# Designing a minibinder for an Amycolatopsis GNAT family N-acetyltransferase

Target: MTAHVELREITDANREAVCAVRVRPDQKKFVASVKKSLKEAHKKPHLSPWYRAVYADDEPVGFVMLNWAVPPGTRGVAGSYFLWRLLVGAQFQRRGYGRAALAKVIELVRADGGTELFTSYQPGKGEPWPFYRGFGFEPTGEIDDGEIVLRCALT

Starting binder: MSRRPKRKLTREDVEFFKSFIRQYYELARENGITDEREIKERIYDVLSPLLSRGDFDKLYSEAFE

Predicted starting complex, target first:
């Protein structure tokens, strides 16, 4: 069951369609919407936000955003590449699109010379640790604002 | 599924893992997981790339003595 996705830039032509991608209502408090994520990216250019729409079969199904190639030690970011947002629209979940999107992100980070990718998660029911484990993420020992910081070596 | 070989834990390793165990435990409880056995197994699952089961059980016990 190998899902295929494409990571596309968000332009004036597709922004409305991409912003219409929404997680389930019960997930809204755990993940920012696409619209809110784009607003945050515009407010924080110093964190080098990098984002793409996730497409399957020419249809927007998700959104991914990173801090991209920030200087080591940048306040608020673990490492230089940090997975900041990854979401898949409610009707598209459980089809492998999130996994395929992250695999593509990892390829792009490697191609840019990145040697590691960080992320974080909140422990609890429905926690995403099983998803991250499959990509080789390991805890760093840092816990930041109630979230477990993870690192994946890319070399 | 392969684990890397386990090596002897240093004093620094021991303190690192015990600190992580305590913090994770508190966060899991704050986030609504009340079953003690479930919390312990979730912590082991996260640490299993780094620790053997035997070492984890010992450090978990020591973290709360």
């Amino acid at each position: 069951m190998t899902a295929h996705v494409e990571l596309r830039e968000i332009t004036d032509a597709n922004r409305e369609a991409v912003c219409a991608v929404r997680v389930r209502p019960d997930q809204k408090k755990f993940v920012a919407s696409v619209k809110k994520s784009l607003k945050e990216a515009h407010k924080k250019p110093h964190l080098s936000p990098w984002y793409r729409a996730v497409y399957a079969d020419d249809e927007p199904v998700g959104f991914v955003m990173l801090n991209w190639a920030v200087p080591p030690g940048t306040r608020g970011v673990a490492g230089s590449y940090f997975l900041w947002r990854l979401l898949v629209g409610a009707q598209f979940q459980r089809r492998g699109y999130g996994r395929a999107a992250l695999a593509k992100v990892i390829e792009l980070v490697r191609a840019d010379g990145g040697t590691e990718l960080f992320t974080s998660y909140q422990p609890g029911k429905g926690e995403p640790w099983p998803f991250y484990r499959g990509f080789g993420f390991e805890p760093t020992g840092e816990i930041d604002d109630g979230e477990i910081v993870l690192r994946c070596a890319l070399t | 599924m392969s684990r890397r070989p386990k090596r002897k834990l240093t004093r620094e390793d021991v303190e690192f893992f015990k600190s992580f165990i305590r913090q994770y435990y508190e966060l899991a409880r704050e986030n609504g997981i009340t079953d003690e056995r479930e919390i312990k197994e979730r912590i082991y699952d996260v640490l299993s790339p780094l620790l053997s089961r035997g070492d984890f059980d010992k450090l978990y016990s020591e973290a709360f003595e």

All structures and binding outcomes here come from computation, and none has been measured.

## Round 1

How does Leu27Arg in the binder's first helix rate for predicted binding?

Result: Harmful, most likely. Leu27 rests against target Pro123, Ile143 and Gly146, whereas the arginine variant cannot be placed reliably. This nonpolar patch probably accommodates a charge poorly.

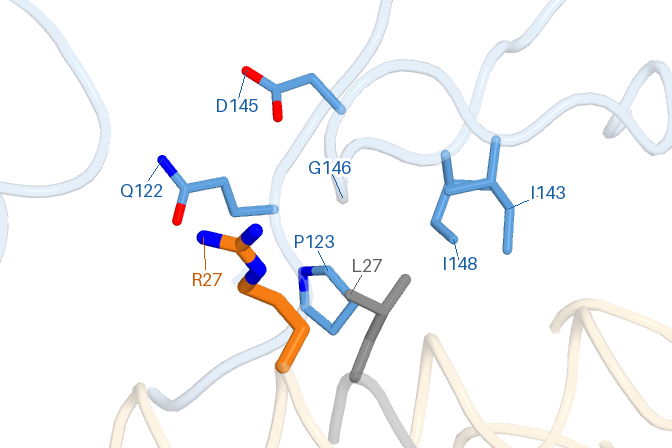
Leu27Arg near target Pro123, Ile143 and Gly146, with the old side chain gray, the new one orange and target residues blue. Only one of the repeated predictions is pictured each time, with dashes for its possible hydrogen bonds; the description keeps to bonds found in a majority of the models.

## Round 2

True or false: relative to the parent, still the starting binder, Arg42Met with Asp45Ile is predicted to favor binding.

Result: False; the pair is expected to disfavor it. In the second helix, Arg42 and Asp45 form salt bridges with target Glu127 and Arg133 and hydrogen bonds with Gly124 and Trp129. Nonpolar side chains can supply neither, which may explain why no dependable complex emerges.

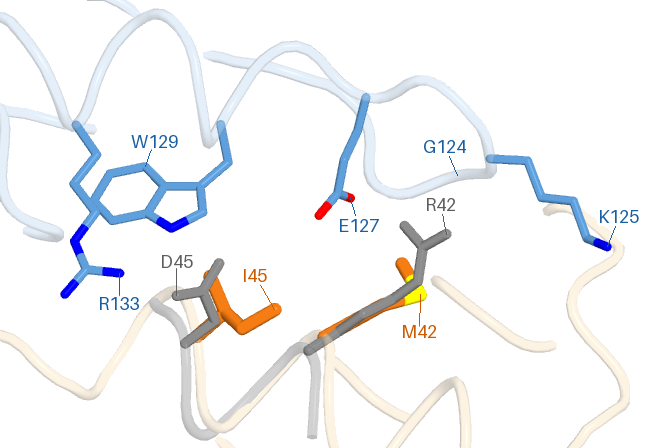
Arg42Met and Asp45Ile near target Glu127, Trp129 and Arg133.

## Round 3

Is the Ser2Arg, Ile33Leu variant a predicted gain, loss or neutral change?

Result: Gain, and it becomes the parent. Binder position 2 has no lasting target contact either way. In the loop between the helices, Leu33 keeps isoleucine's contact with target Gly124 and adds Lys125, while binder Phe16 loses target Thr140 and Leu27 loses Ile143. Leucine's shape may fit better, but its contribution is not isolated.

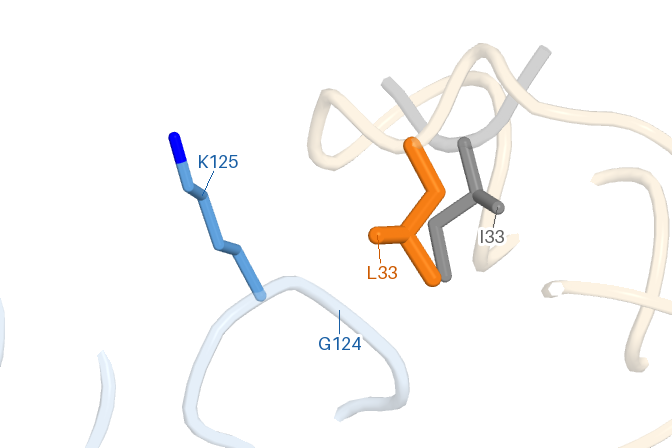
Ile33Leu beside target Gly124 and Lys125.

## Round 4

Rate Leu27Arg with Val46Gln for predicted binding.

Result: Very harmful, most likely. Leu27 covers target Pro123 and Gly146, and Val46, in the second helix, covers Trp129 and Pro139. With polar groups at both nonpolar sites, the binder finds no convincing placement.

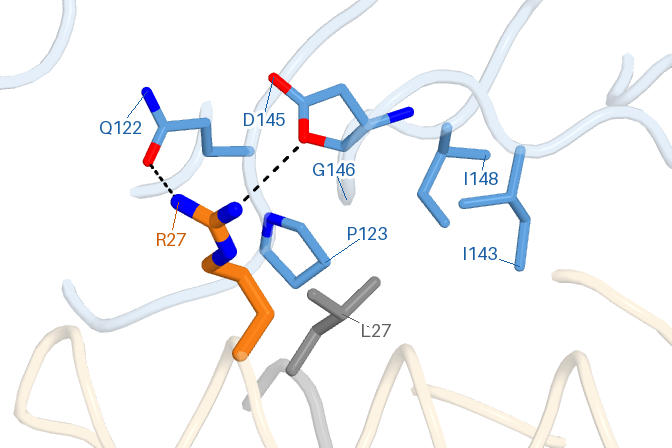
Leu27Arg near target Pro123 and Gly146.

## Round 5

True or false: Phe16Lys with Asp45Glu should improve modelled binding over the parent.

Result: True, and both carry forward. In the first helix, Lys16 gives up phenylalanine's contact with target Gly141. Glu45 has a backbone hydrogen bond with target Trp129 but lacks aspartate's salt bridge to Arg133. The contacts do not explain the gain, though they suggest that the lost interactions are dispensable.

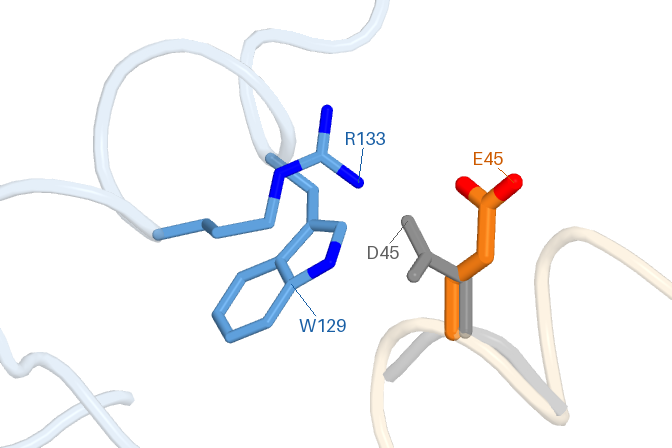
Asp45Glu beside target Trp129 and Arg133.

## Round 6

Label the Gln23His, Leu50Glu variant a predicted gain, loss or neutral change.

Result: A large loss. His23, in the first helix, touches target Ile143 as glutamine does. Glu50, in the loop after the second helix, loses leucine's hold on target Pro139; binder Tyr24 also stops leaning on target Tyr121, and Pro49 leaves Glu138. Repulsion between Glu50 and target Glu138 is plausible but unproven.

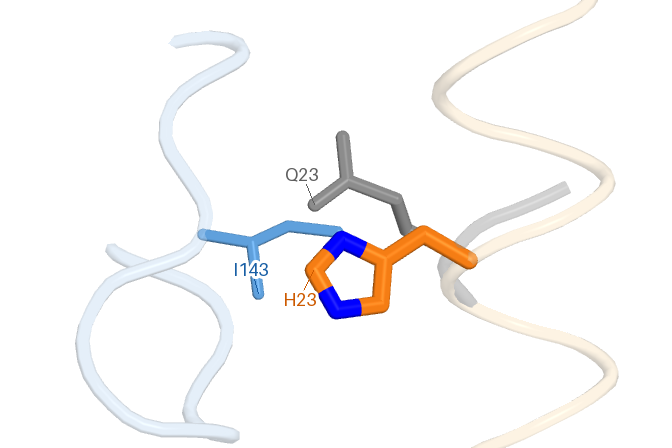
Gln23His beside target Ile143.

## Round 7

How does Phe20Arg with Leu50Met rate for predicted binding?

Result: Very harmful, most likely. Phe20, in the first helix, spans target Pro139, Gly141, Ile143 and Ile148, and Leu50 also meets Pro139. The variant has no reliable docked structure. A charge on Phe20's nonpolar patch is the likelier cause, since methionine resembles leucine.

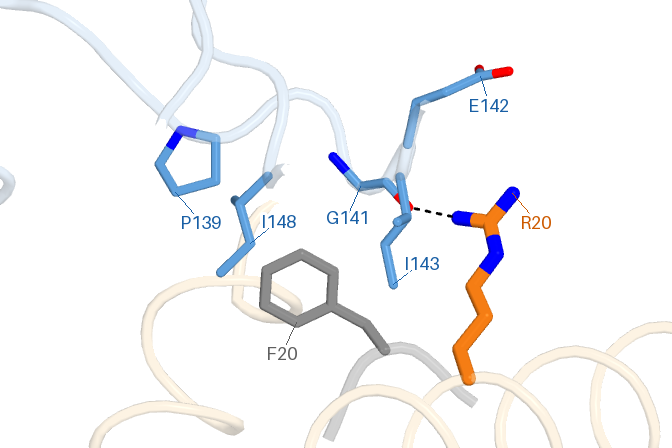
Phe20Arg near target Pro139, Gly141, Ile143 and Ile148.

## Round 8

True or false: Phe20Val with Val46Tyr is predicted to bind better than the parent.

Result: False; predicted binding is far worse, and the binder's position becomes uncertain. Valine may be too small to cover Phe20's patch, and tyrosine too large for Val46's place against target Trp129 and Pro139. Either could be responsible.

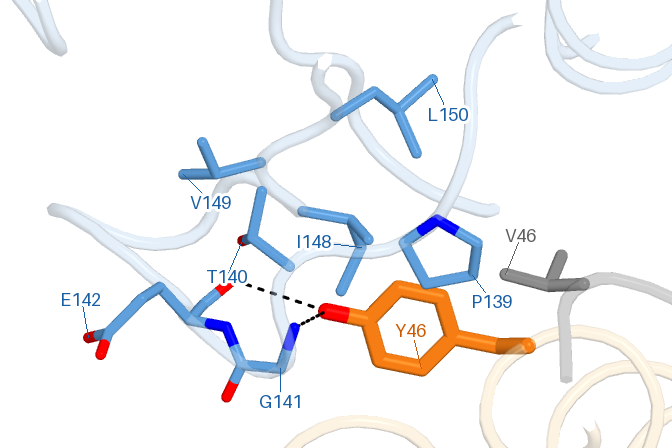
Val46Tyr near target Pro139, Gly141 and Ile148.

## Round 9

Is Val46Gln alone a predicted gain, loss or neutral change?

Result: A large loss. No trustworthy complex is modelled once valine's contact with target Trp129 and Pro139 is disturbed. Glutamine's length or polarity probably suits these rings poorly, and this mutation alone could account for round 4.

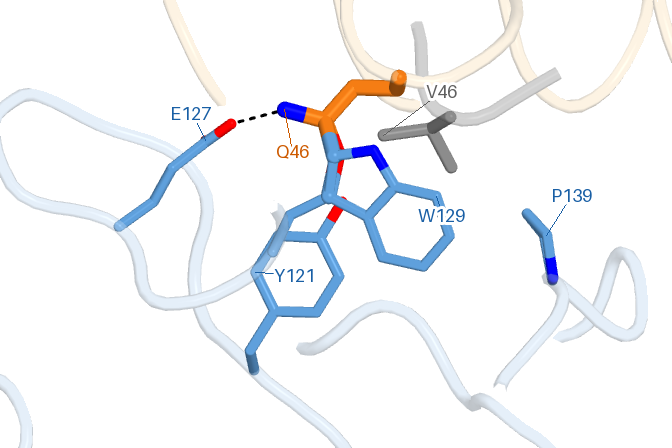
Val46Gln near target Trp129 and Pro139.

## Round 10

Rate Val46Ile for predicted binding.

Result: Very harmful, most likely. Isoleucine still touches target Trp129 and Pro139, but binder Tyr24 loses its hydrogen bond and packing with target Tyr121. One extra carbon may shift the neighboring interface. A tight size limit would fit the glutamine and tyrosine variants too.

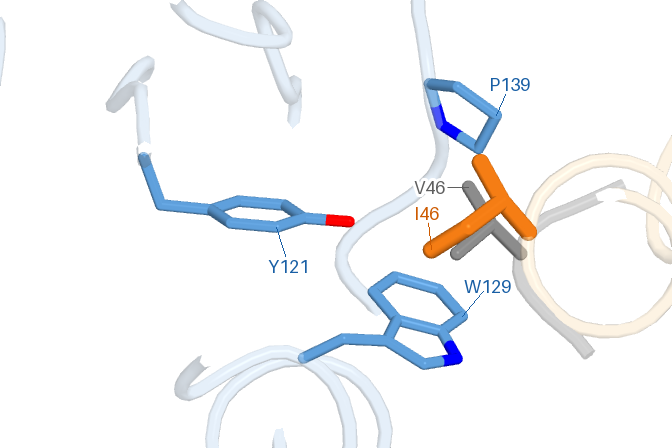
Val46Ile near target Tyr121, Trp129 and Pro139.

## Round 11

True or false: Asn31Phe with Leu33Ile would favor predicted binding relative to the parent.

Result: False; the pair is expected to disfavor it strongly, and docking becomes unreliable. Asn31, late in the first helix, hydrogen-bonds to the backbone of target Pro123, while Leu33 touches Gly124 and Lys125. Phenylalanine cannot make that bond and is the stronger suspect, since the starting binder docks with Ile33.

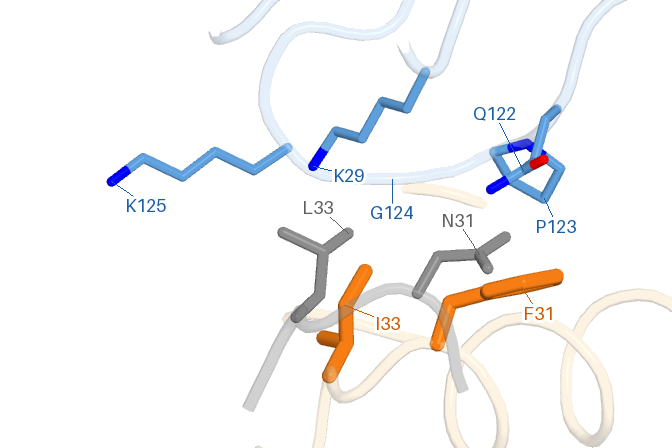
Asn31Phe and Leu33Ile near target Pro123, Gly124 and Lys125.

## Round 12

Label Leu50Lys a predicted gain, loss or neutral change.

Result: Gain, giving a new parent. Lysine lies against target Pro139 as leucine does, so the contacts alone do not explain it. Attraction to nearby target Glu138 would fit the opposite outcome with Glu50 in round 6, although no salt bridge appears.

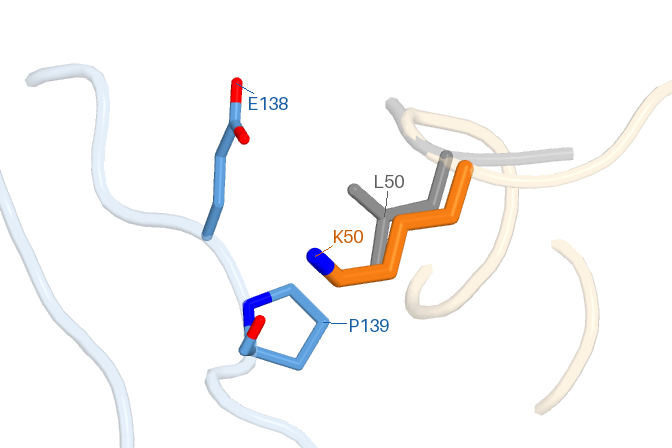
Leu50Lys beside target Glu138 and Pro139.

## Round 13

How does Leu33Asp rate for predicted binding?

Result: Beneficial, most likely, and it is kept. Aspartate trades leucine's contacts with target Gly124 and Lys125 for a hydrogen bond to the Lys125 backbone. Binder Tyr24 gains packing with target Glu127, while Arg42 loses its bond to Gly124 and Lys50 its packing with Pro139. A short acceptor seems to suit this loop's backbone better than nonpolar bulk.

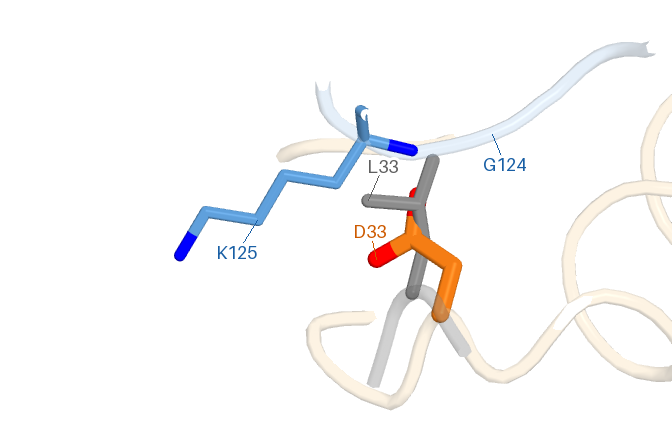
Leu33Asp beside target Gly124 and Lys125.

## Round 14

True or false: Leu27Ile with Glu45Pro is predicted to improve on the parent's binding.

Result: False; predicted binding worsens. Ile27 retains target Pro123 and Gly146, but Pro45 only grazes Trp129 and Arg133, losing the backbone hydrogen bond. Binder Arg42 picks up target Lys125 and drops its salt bridge to Glu127. Proline may distort the second helix, though isoleucine could also contribute.

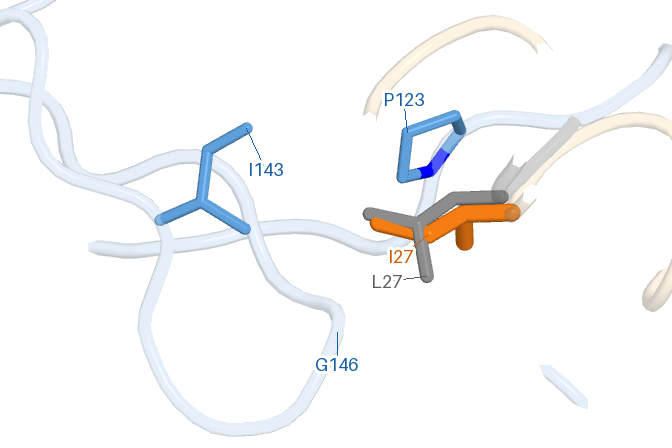
Leu27Ile near target Pro123, Ile143 and Gly146.

## Round 15

Is Ala28Trp a predicted gain, loss or neutral change?

Result: Loss. Ala28, in the first helix, touches target Pro123. Tryptophan instead reaches Gly124, Lys125 and Glu127, hydrogen-bonding to the last, and binder Asn31 and Pro49 gain contacts too. However, binder Tyr24 loses packing with target Tyr121 and Glu127, and Asp33 loses its bond to Lys125. The bulky ring seems to displace interactions worth more than it adds.

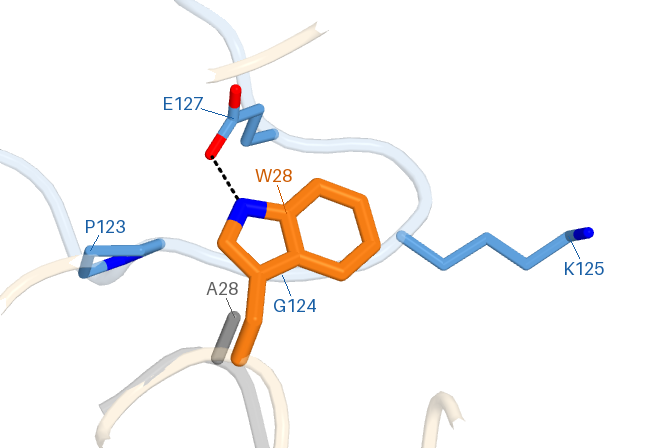
Ala28Trp near target Pro123, Gly124, Lys125 and Glu127.

## Round 16

Rate Tyr24Val with Arg42Tyr for predicted binding.

Result: Very harmful, most likely, leaving no credible binding arrangement. Tyr24, in the first helix, hydrogen-bonds to target Tyr121 and Glu127 and also touches Pro123 and Ile148. Valine lacks both its reach and its hydroxyl, while Tyr42 cannot replace arginine's salt bridge to Glu127. Their separate costs are unknown.

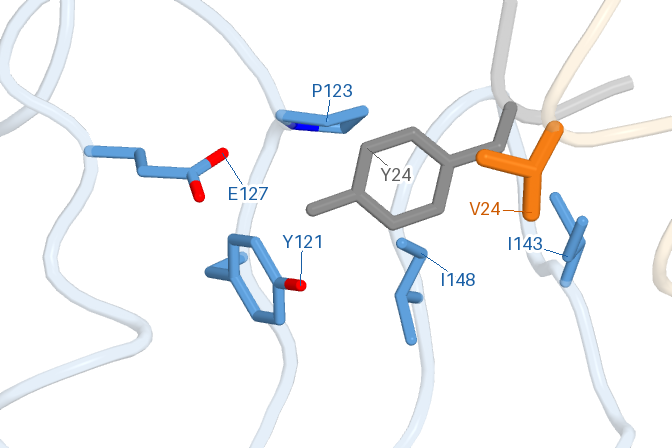
Tyr24Val near target Tyr121, Pro123, Glu127 and Ile148.

## Round 17

True or false: relative to the parent, Arg42Met with Glu45Thr is expected to favor binding.

Result: False; predicted binding is much worse. Thr45 keeps the backbone hydrogen bond with target Trp129 and adds a further bond to it. Met42 touches target Gly124 and Glu127 but forms no salt bridge. The missing charge is a likely cause, though threonine's lower helix propensity may also matter.

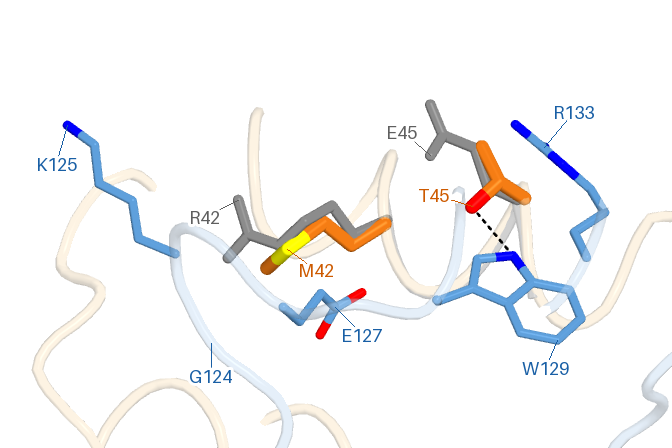
Arg42Met and Glu45Thr near target Gly124, Glu127 and Trp129.

## Round 18

Label Arg42Ile a predicted gain, loss or neutral change.

Result: Loss. Isoleucine touches target Glu127 without the salt bridge. Binder Phe20 gains target Pro139, but Asp33 and Glu45 lose their hydrogen bonds with Lys125 and Trp129. This single mutation supports a role for arginine's charge, consistent with the methionine and tyrosine variants.

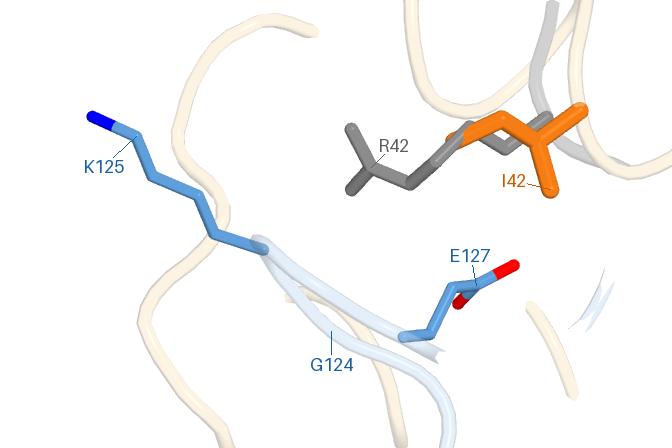
Arg42Ile near target Gly124, Lys125 and Glu127.

## The final design

The best design is the parent from round 13: MRRRPKRKLTREDVEKFKSFIRQYYELARENGDTDEREIKERIYEVLSPKLSRGDFDKLYSEAFE

It carries Ser2Arg, Phe16Lys, Ile33Asp, Asp45Glu and Leu50Lys. Its interface is modelled with confidence, and it is predicted to bind far better than the starting binder.

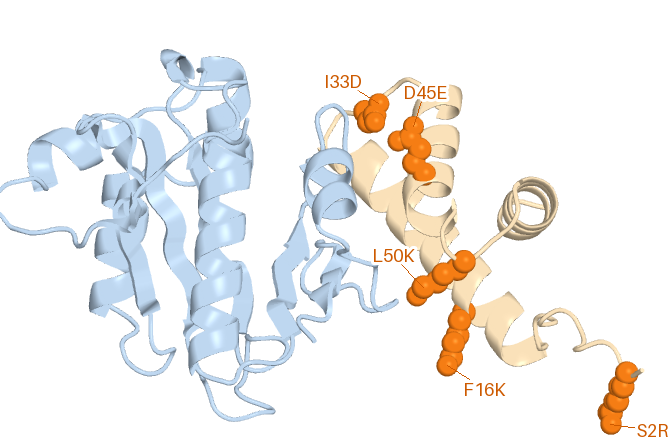
The final complex, with the target pale blue, the binder pale orange and side chains that differ from the start as orange spheres.

## What this target wants

The predictions favor a closely fitted nonpolar core: binder Phe20 over target Gly141, Ile143 and Ile148, Leu27 against Pro123 and Gly146, a small Ala28 beside Pro123, and Val46 against Trp129 and Pro139. Binder Tyr24 contributes a ring for packing and a hydroxyl for target Tyr121 and Glu127.

Around that core, they favor specific polar partners: a positive binder Arg42 for target Glu127, short Asn31 and Asp33 for the backbones of Pro123 and Lys125, and Glu45 beside Trp129. Binder Lys50 hydrogen-bonds to the backbone of target Pro139 in the final model. The evidence for Phe20, Tyr24, Asn31 and Glu45 rests on contacts and paired mutations, so it is less certain.

The predictions argue against arginine at binder position 27, bulk at 28, anything larger than valine at 46 and an uncharged residue at 42. More tentatively, they disfavor charge at 20, proline at 45 and an acid at 50. Added contacts appear to help little when they disturb Tyr24's fit against target Tyr121.